# Nanobody binder to a Bacteroidota M48 family metallopeptidase

The binder covers a patch where a loop and strand, rich in proline and positive charge, meet two helices and a histidine-rich loop. The target is an M48 family metallopeptidase from Bacteroidota, possibly a single domain of it; the family consists of zinc-dependent proteases. The binder is a nanobody (VHH). Structures here are modelled, and each verdict on binding rests on a predicted interface score, not a laboratory measurement.

Target sequence: MSREVNNQCHGKKDGERVIRKWFREKAKHHFENILETTFPKFKKYSVPFPELSIRQMPTRWGSCTPKGKVILNLELVKAPKGCIEYVIIHELCHLIEHNHTKAFYDLQETIFPEWKKWKERLEYQLV

Starting binder, the first parent sequence: EVQLQASGGGLVQAGGSLRLSCAASGSDSDISVMAWYRQSPGKERELVAKSIFRSTYYADSVKGRFTISNDAAKNTVDLQMNSLKPEDTAVYYCNAEDLGPKIRPSDPYSVWGQGTQVTVSS

Residues are numbered sequentially along each chain. In the starting model, CDR3 does much of the work: binder Asp98 forms a salt bridge with target Arg60, Leu99 sits among target histidines, and Pro101 and Ile103 pack around target Trp61. Phe53 in CDR2 covers target Pro66 and Leu95, while Asp30 in CDR1 pairs with target Arg55.

## Proline 101 to tryptophan

Pro101, in CDR3, packs on target Trp61, Tyr86, Val87 and His90 and shares a backbone hydrogen bond with Trp61. After proline 101 to tryptophan, the predicted affinity for the target is much lower. The parent sequence stays. The model gives no trustworthy placement for Trp101, perhaps because the side chain is too bulky for this spot.

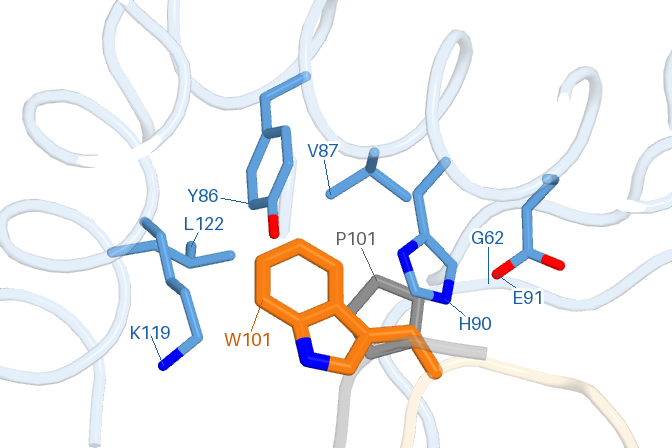
Proline 101 to tryptophan, with the old side chain in gray, the new one in orange and target residues including Tyr86, Val87 and His90 in blue. Throughout, dashed lines are the polar contacts of just the one model drawn; the text follows the consensus of the predictions, so the two can differ.

## Isoleucine 31 to leucine, phenylalanine 53 to histidine, aspartate 107 to arginine

Ile31 lies at the edge of target Pro66. Phe53 packs on target Cys64, Pro66, His94, Leu95 and His98, and Asp107 on Thr59. Predicted affinity for this triple variant goes down sharply, and the parent sequence is kept. None of the new contacts can be read with confidence. Histidine is more polar than phenylalanine, which may suit the greasy part of this surface less well, but the three changes are not separated.

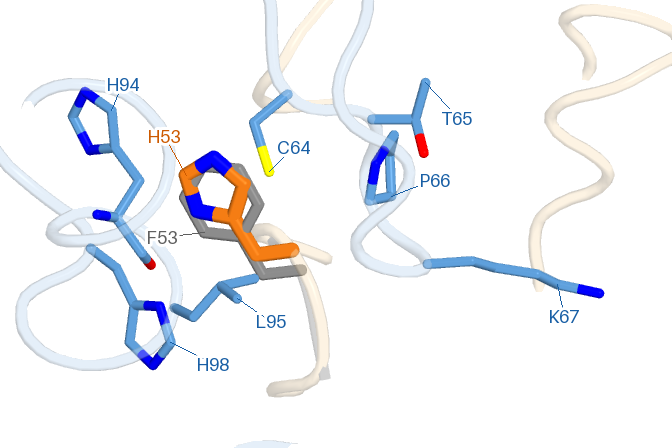
Phenylalanine 53 to histidine, near target Pro66, His94, Leu95 and His98.

## Lysine 50 to glutamate, phenylalanine 53 to valine, aspartate 107 to lysine

Lys50 reaches only the fringe of target Asn99; Phe53 and Asp107 have the contacts just described. If these changes are made, binding to the target is likely to be far poorer. The parent sequence again stands. The pose is too uncertain to interpret, though valine offers less surface than phenylalanine, a possible part of the loss.

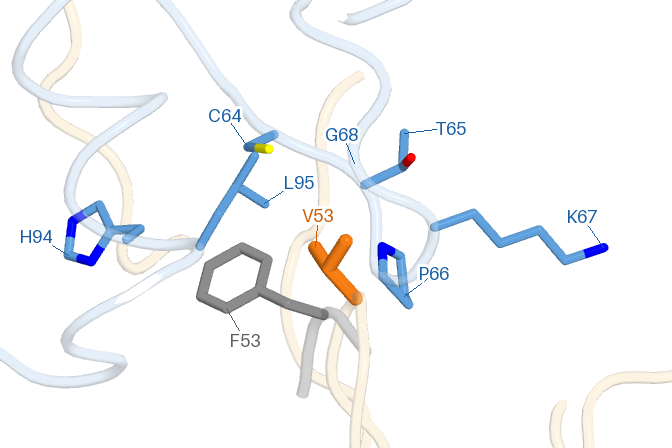
Phenylalanine 53 to valine, laid onto the earlier design's pose, near target Pro66, His94 and Leu95.

## Isoleucine 31 to phenylalanine, valine 33 to isoleucine, lysine 102 to arginine

Ile31 grazes target Pro66, Val33 has no steady contact, and Lys102 packs on target Arg60. Binding outlook for the three changes together: likely positive, with a plain predicted gain. This variant becomes the parent sequence. Phe31 still only grazes Pro66, Ile33 now comes near His98 and Asn99, and Arg102 keeps its packing on Arg60. Asp30 also packs on Thr65 and Leu99 on Asn99. The larger side chain at 33 may help, but no single change can claim the gain.

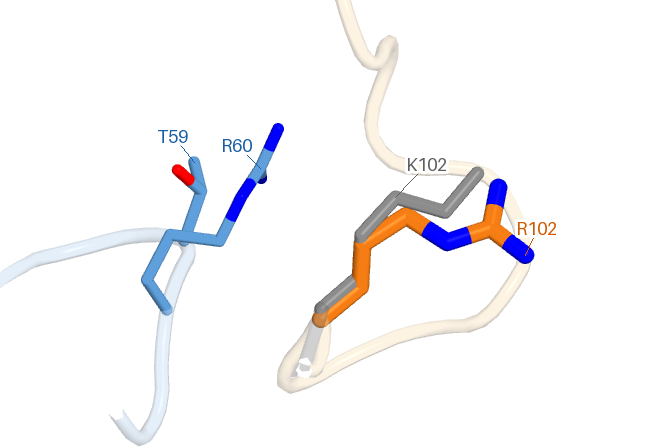
Lysine 102 to arginine, beside target Thr59 and Arg60.

## Serine 32 to arginine, phenylalanine 53 to leucine, proline 101 to valine

Ser32 hydrogen-bonds to the backbone of target Cys64 and packs on Thr65 and Pro66. Phe53 packs on Cys64, His94 and His98; Pro101 packs around Trp61 and the helix residues Tyr86, Val87 and His90. After these changes, the predicted affinity for the target is about the same, so the parent sequence does not change. Arg32 packs on Cys64 and Thr65, and Leu53 on Pro66 and His98. Val101 keeps the packing on Trp61 and the helix and adds backbone hydrogen bonds to Gly62 and Glu91. Gains and losses may cancel here.

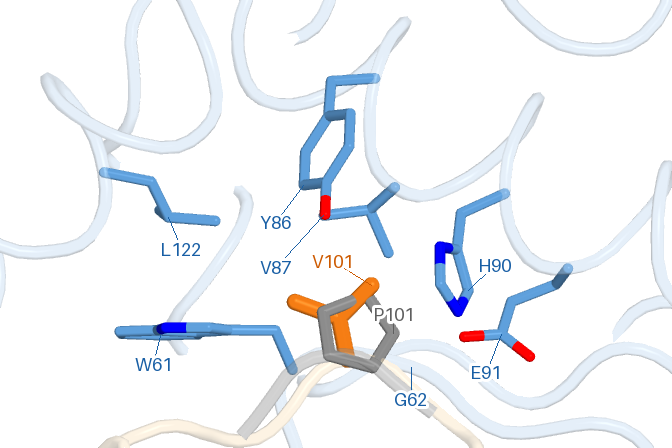
Proline 101 to valine, near target Trp61, Gly62, Val87 and Glu91.

## Serine 27 to glycine, phenylalanine 31 to tyrosine, leucine 99 to isoleucine

Ser27 and Phe31 lie at the margins of target Pro58 and Pro66. Leu99 packs on His94, Asn99 and His100, with backbone hydrogen bonds to His90 and His100. Predicted affinity for this variant goes down sharply, and the parent sequence remains. Yet Ile99 keeps those backbone bonds, adds one to His94, and loses only the packing on Asn99. The visible contacts do not explain so large a drop.

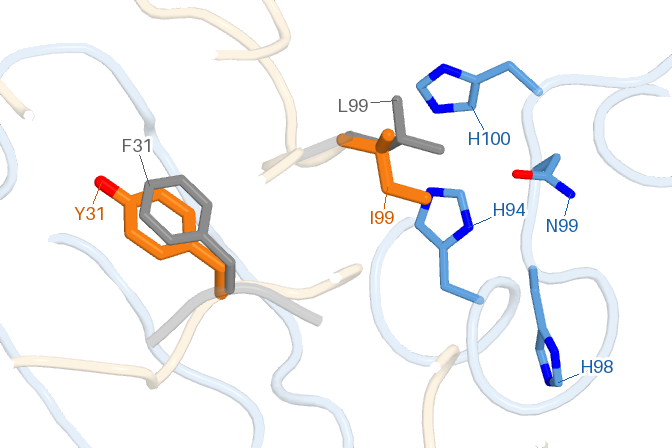
Leucine 99 to isoleucine and phenylalanine 31 to tyrosine, with target His94, His98, Asn99 and His100.

## Isoleucine 33 to methionine, leucine 99 to phenylalanine, glycine 100 to alanine

Ile33 lightly touches target His98 and Asn99, Leu99 sits among the histidines, and the backbone of Gly100 hydrogen-bonds to Arg60. If these changes are made, binding to the target is likely to be far poorer. The parent sequence holds. No reliable pose emerges; added bulk at neighboring positions 99 and 100 is one plausible cause.

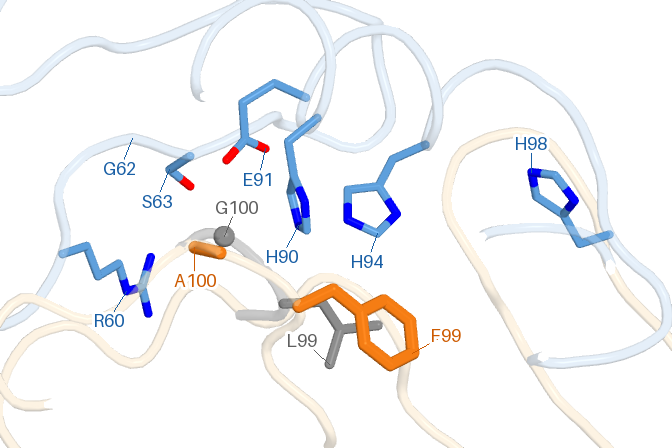
Leucine 99 to phenylalanine and glycine 100 to alanine, near target Arg60, His90 and His94.

## Isoleucine 33 to leucine, arginine 54 to glutamate, isoleucine 103 to tyrosine

Ile33 keeps its light contacts, and Arg54 lies near target Pro66 and Lys67. Ile103 packs on Thr59, Arg60 and Trp61 and pairs with Thr59 through the backbone. Binding outlook for this combination: likely negative, by a wide margin. The parent sequence is retained. With no dependable placement for the new side chains, the cause stays open.

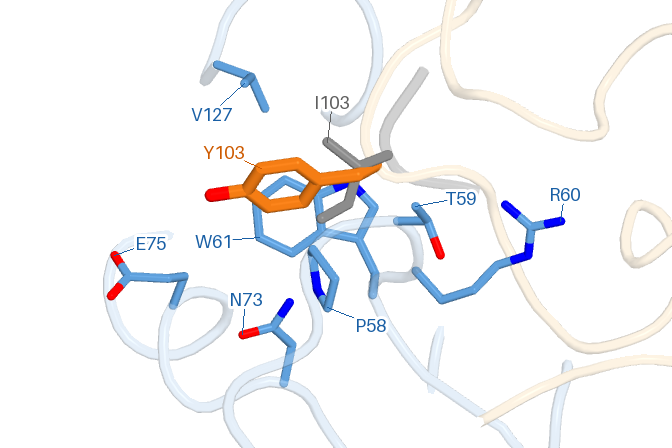
Isoleucine 103 to tyrosine, near target Thr59, Arg60, Trp61 and Val127.

## Phenylalanine 31 to isoleucine, serine 32 to arginine, proline 101 to valine

Phe31 grazes target Pro66, Ser32 bonds to the Cys64 backbone, and Pro101 packs against Trp61 and the helix. After these changes, the predicted affinity for the target is much higher, and this variant becomes the parent sequence. Ile31 packs on Thr65, and Val101 again gains backbone hydrogen bonds to Gly62 and Glu91. Phe53 adds packing on Lys67 and Gly68, while Lys50 hydrogen-bonds to Asn99. Arg32 sits close to the like-charged Arg60, an apparent blemish. Valine's backbone can hydrogen-bond more freely than proline's, which may contribute, but the same pair of changes at 32 and 101 gave no gain alongside leucine 53.

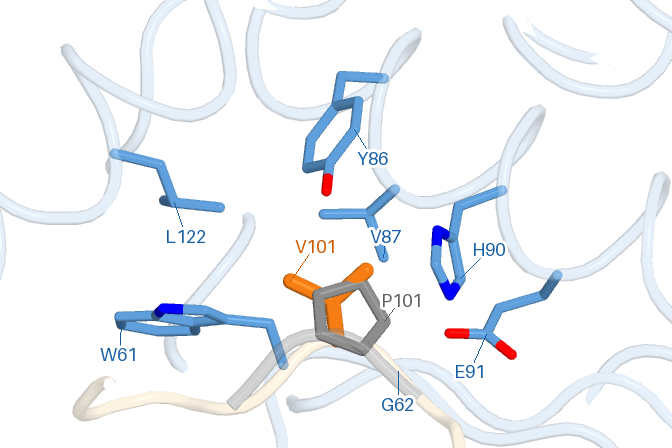
Proline 101 to valine in this combination, near target Trp61, Gly62, Val87 and Glu91.

## Glycine 100 to glutamate, valine 101 to tyrosine, proline 108 to tyrosine

Gly100 lies close to target Arg60, Gly62, Ser63, His90 and Glu91. Val101 packs on Trp61 and the helix, and the backbone of Pro108 hydrogen-bonds to Arg60. Predicted affinity for this variant goes down sharply; the parent sequence stays. The new contacts are unresolved. Three larger side chains in CDR3 may simply crowd the interface.

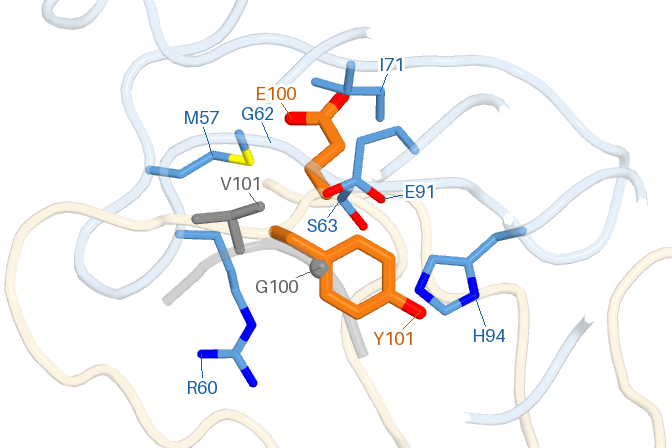
Valine 101 to tyrosine and glycine 100 to glutamate, laid onto the earlier design's pose, near target Arg60, Gly62 and Glu91.

## Aspartate 28 to isoleucine

Asp28, in CDR1, forms a salt bridge with target Arg55. If aspartate 28 to isoleucine is made, binding to the target is likely to be poorer, so the parent sequence is kept. Ile28 has no steady contact. Arg32 regains contact with Cys64, but Lys50 loses its hydrogen bond to Asn99. Since this change stands alone, the lost charge pair is a reasonable explanation.

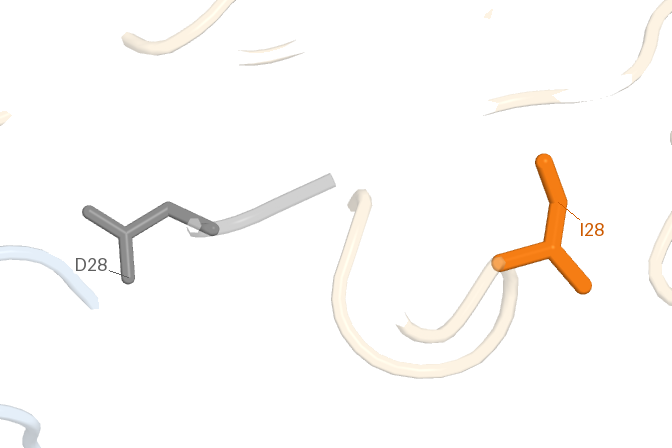
Aspartate 28 to isoleucine, with the old binder laid onto the new pose and no target residue close enough to be drawn.

## Aspartate 98 to methionine

Asp98 forms a salt bridge with target Arg60, packs on it, and hydrogen-bonds to Ser63; its backbone also bonds to Arg60. Binding outlook for aspartate 98 to methionine: likely negative, with a large predicted loss. The parent sequence stands. Met98 only brushes Arg60. An uncharged side chain cannot replace the salt bridge, which probably accounts for much of the drop.

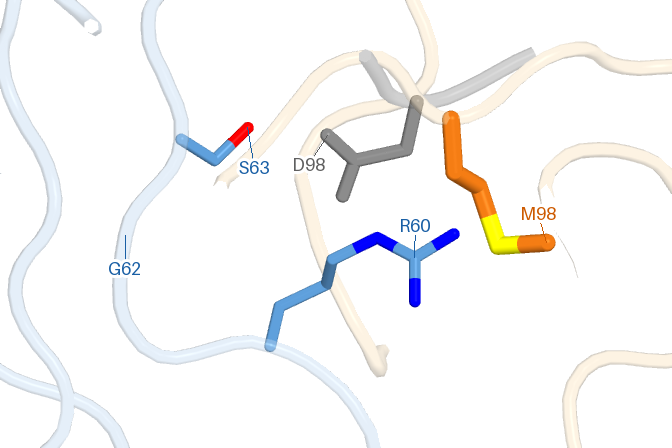
Aspartate 98 to methionine, beside target Arg60, Gly62 and Ser63.

## Aspartate 98 to threonine, valine 101 to isoleucine, proline 108 to glutamine

The old residues hold Arg60 through Asp98, Trp61 and the helix through Val101, and Arg60 again through the backbone of Pro108. After these changes, the predicted affinity for the target is much lower, and the parent sequence remains. The model cannot place the new side chains convincingly. Threonine also lacks aspartate's charge, a likely contributor.

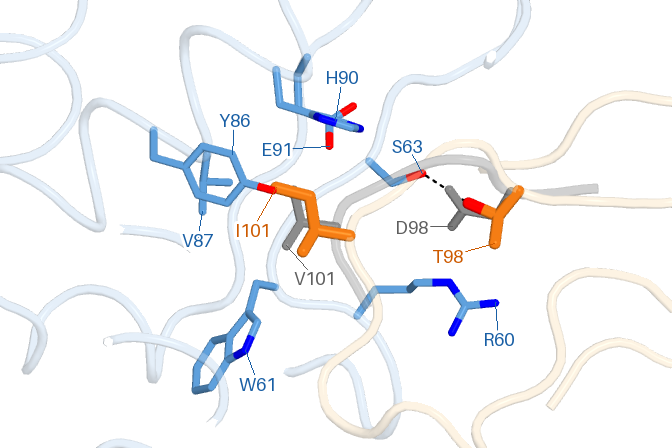
Valine 101 to isoleucine and aspartate 98 to threonine, near target Arg60, Trp61, Ser63 and Val87.

## Serine 27 to tryptophan, lysine 50 to histidine, isoleucine 103 to tyrosine

Ser27 skirts target Pro58, Lys50 hydrogen-bonds to Asn99, and Ile103 packs around Trp61. Predicted affinity for this variant goes down sharply, leaving the parent sequence in place. Trp27 finds no steady contact and His50 only nears Asn99. Tyr103 keeps the old contacts and adds Val127, but elsewhere Asp28 loses its salt bridge with Arg55. That lost charge pair may outweigh the extra packing.

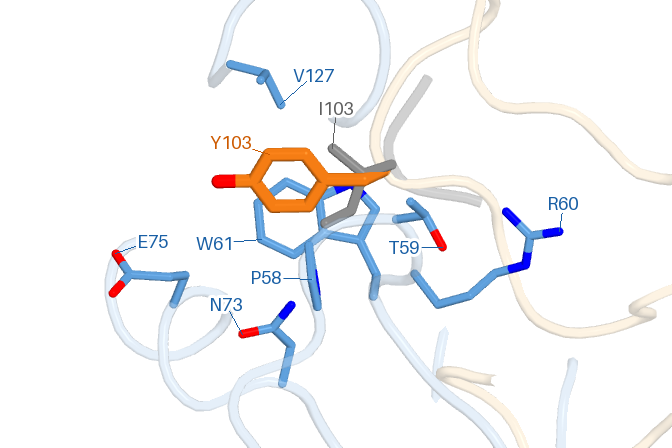
Isoleucine 103 to tyrosine in this combination, near target Thr59, Trp61 and Val127.

## Phenylalanine 53 to proline, glycine 100 to serine, aspartate 107 to leucine

Phe53 packs on target Lys67, Gly68, Leu95 and His98 and pairs with Pro66 through the backbone. Gly100 lies near Arg60, and Asp107 packs on Thr59. If these changes are made, binding to the target is likely to be far poorer. The parent sequence is unchanged. Pro53 retains only His98, and Leu107 loses Thr59. Ser100 gains a hydrogen bond to Arg60, but Asp98 loses its bond to Ser63. The smaller surface of proline 53 may be part of the problem.

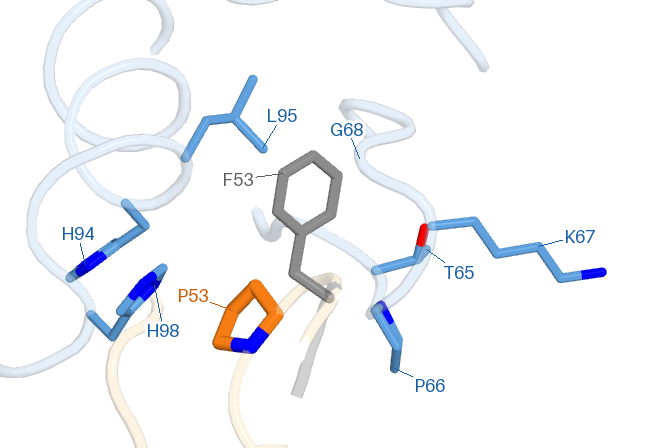
Phenylalanine 53 to proline, near target Pro66, Lys67, Leu95 and His98.

## Phenylalanine 53 to valine, aspartate 98 to glutamate, tyrosine 109 to tryptophan

Phe53 and Asp98 hold the contacts described above, and Tyr109 packs on target His100. Binding outlook for this combination: likely negative, a plain loss. The parent sequence stays. Val53 packs on Cys64, His94 and Leu95, and Trp109 still covers His100. Glu98 packs on Arg60 but loses the salt bridge and the bond to Ser63. Glutamate has the same charge but a longer side chain, so length may matter here.

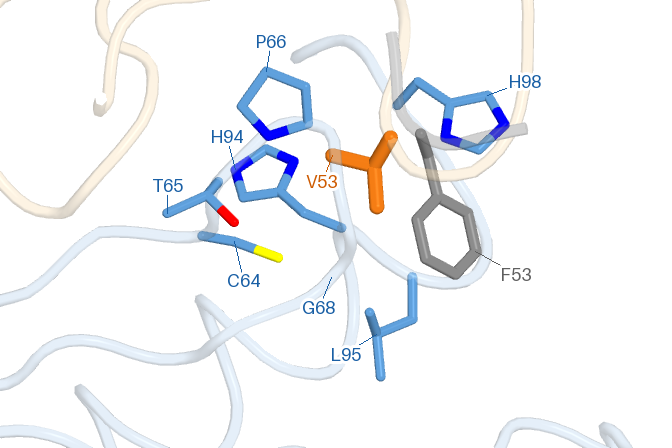
Phenylalanine 53 to valine in this combination, near target Cys64, His94, Leu95 and His98.

## Serine 55 to glycine

Ser55, in CDR2, lies at the edge of target His98; its hydrogen bond there in the starting model is already gone from the parent sequence. After serine 55 to glycine, the predicted affinity for the target is higher, and the variant becomes the parent sequence. Gly55 has no steady contact, so the contacts do not explain the gain. They do suggest that little is lost with the serine side chain.

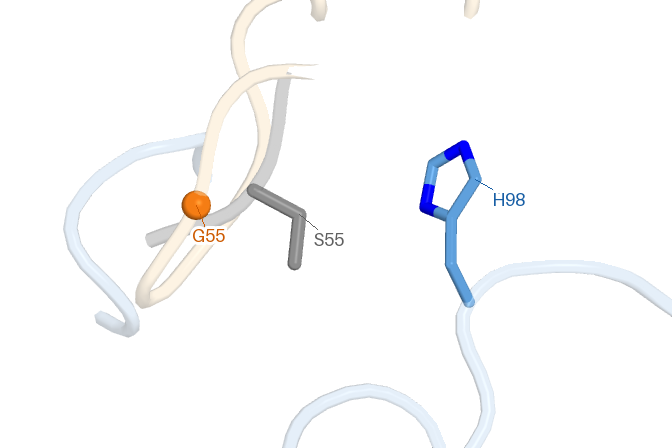
Serine 55 to glycine, beside target His98.

## The final design

This last parent sequence is the overall best, with a predicted affinity far above the start. It carries arginine 32, isoleucine 33, glycine 55, valine 101 and arginine 102; position 31 is back to its original isoleucine.

Final binder: EVQLQASGGGLVQAGGSLRLSCAASGSDSDIRIMAWYRQSPGKERELVAKSIFRGTYYADSVKGRFTISNDAAKNTVDLQMNSLKPEDTAVYYCNAEDLGVRIRPSDPYSVWGQGTQVTVSS

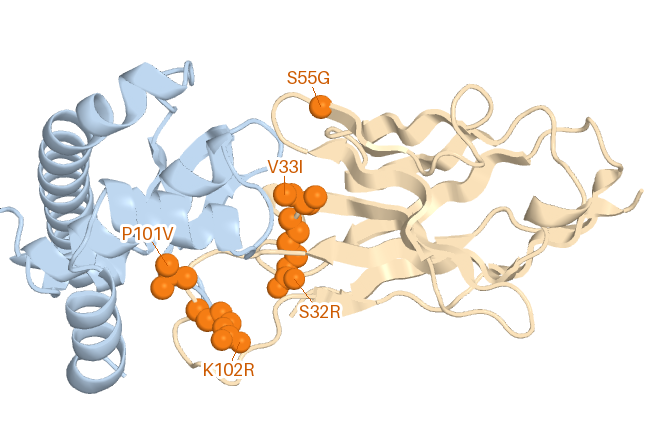
The whole complex, with the target in pale blue, the binder in pale orange and side chains that differ from the start as orange spheres.

## What this target wants from a binder

The predictions favor acids facing the target's arginines. Aspartate 98 opposite Arg60 and Ser63 has the clearest support: methionine alone costs a great deal, and threonine and glutamate appear only in poorer combinations. Aspartate 28 opposite Arg55 also earns its place in a single-change test.

Around Trp61 and the helix, position 101 favors a compact, greasy side chain. Valine is present in the large gain, tryptophan alone is strongly disfavored, and tyrosine and isoleucine occur only in failed combinations. Isoleucine 103, leucine 99 and glycine 100 are also best left alone, though their replacements were never tested singly.

At position 53, a broad aromatic side chain suits Pro66, Lys67 and Leu95. Histidine, valine and proline all come with losses and leucine with no gain, always in company. Position 55 needs no side chain contact, and glycine is favored there.

Avoid giving up the acids at 28 and 98, or forcing bulk into 101. Extra contacts alone are a poor guide: tyrosine 103 gains some in a variant predicted to bind far worse.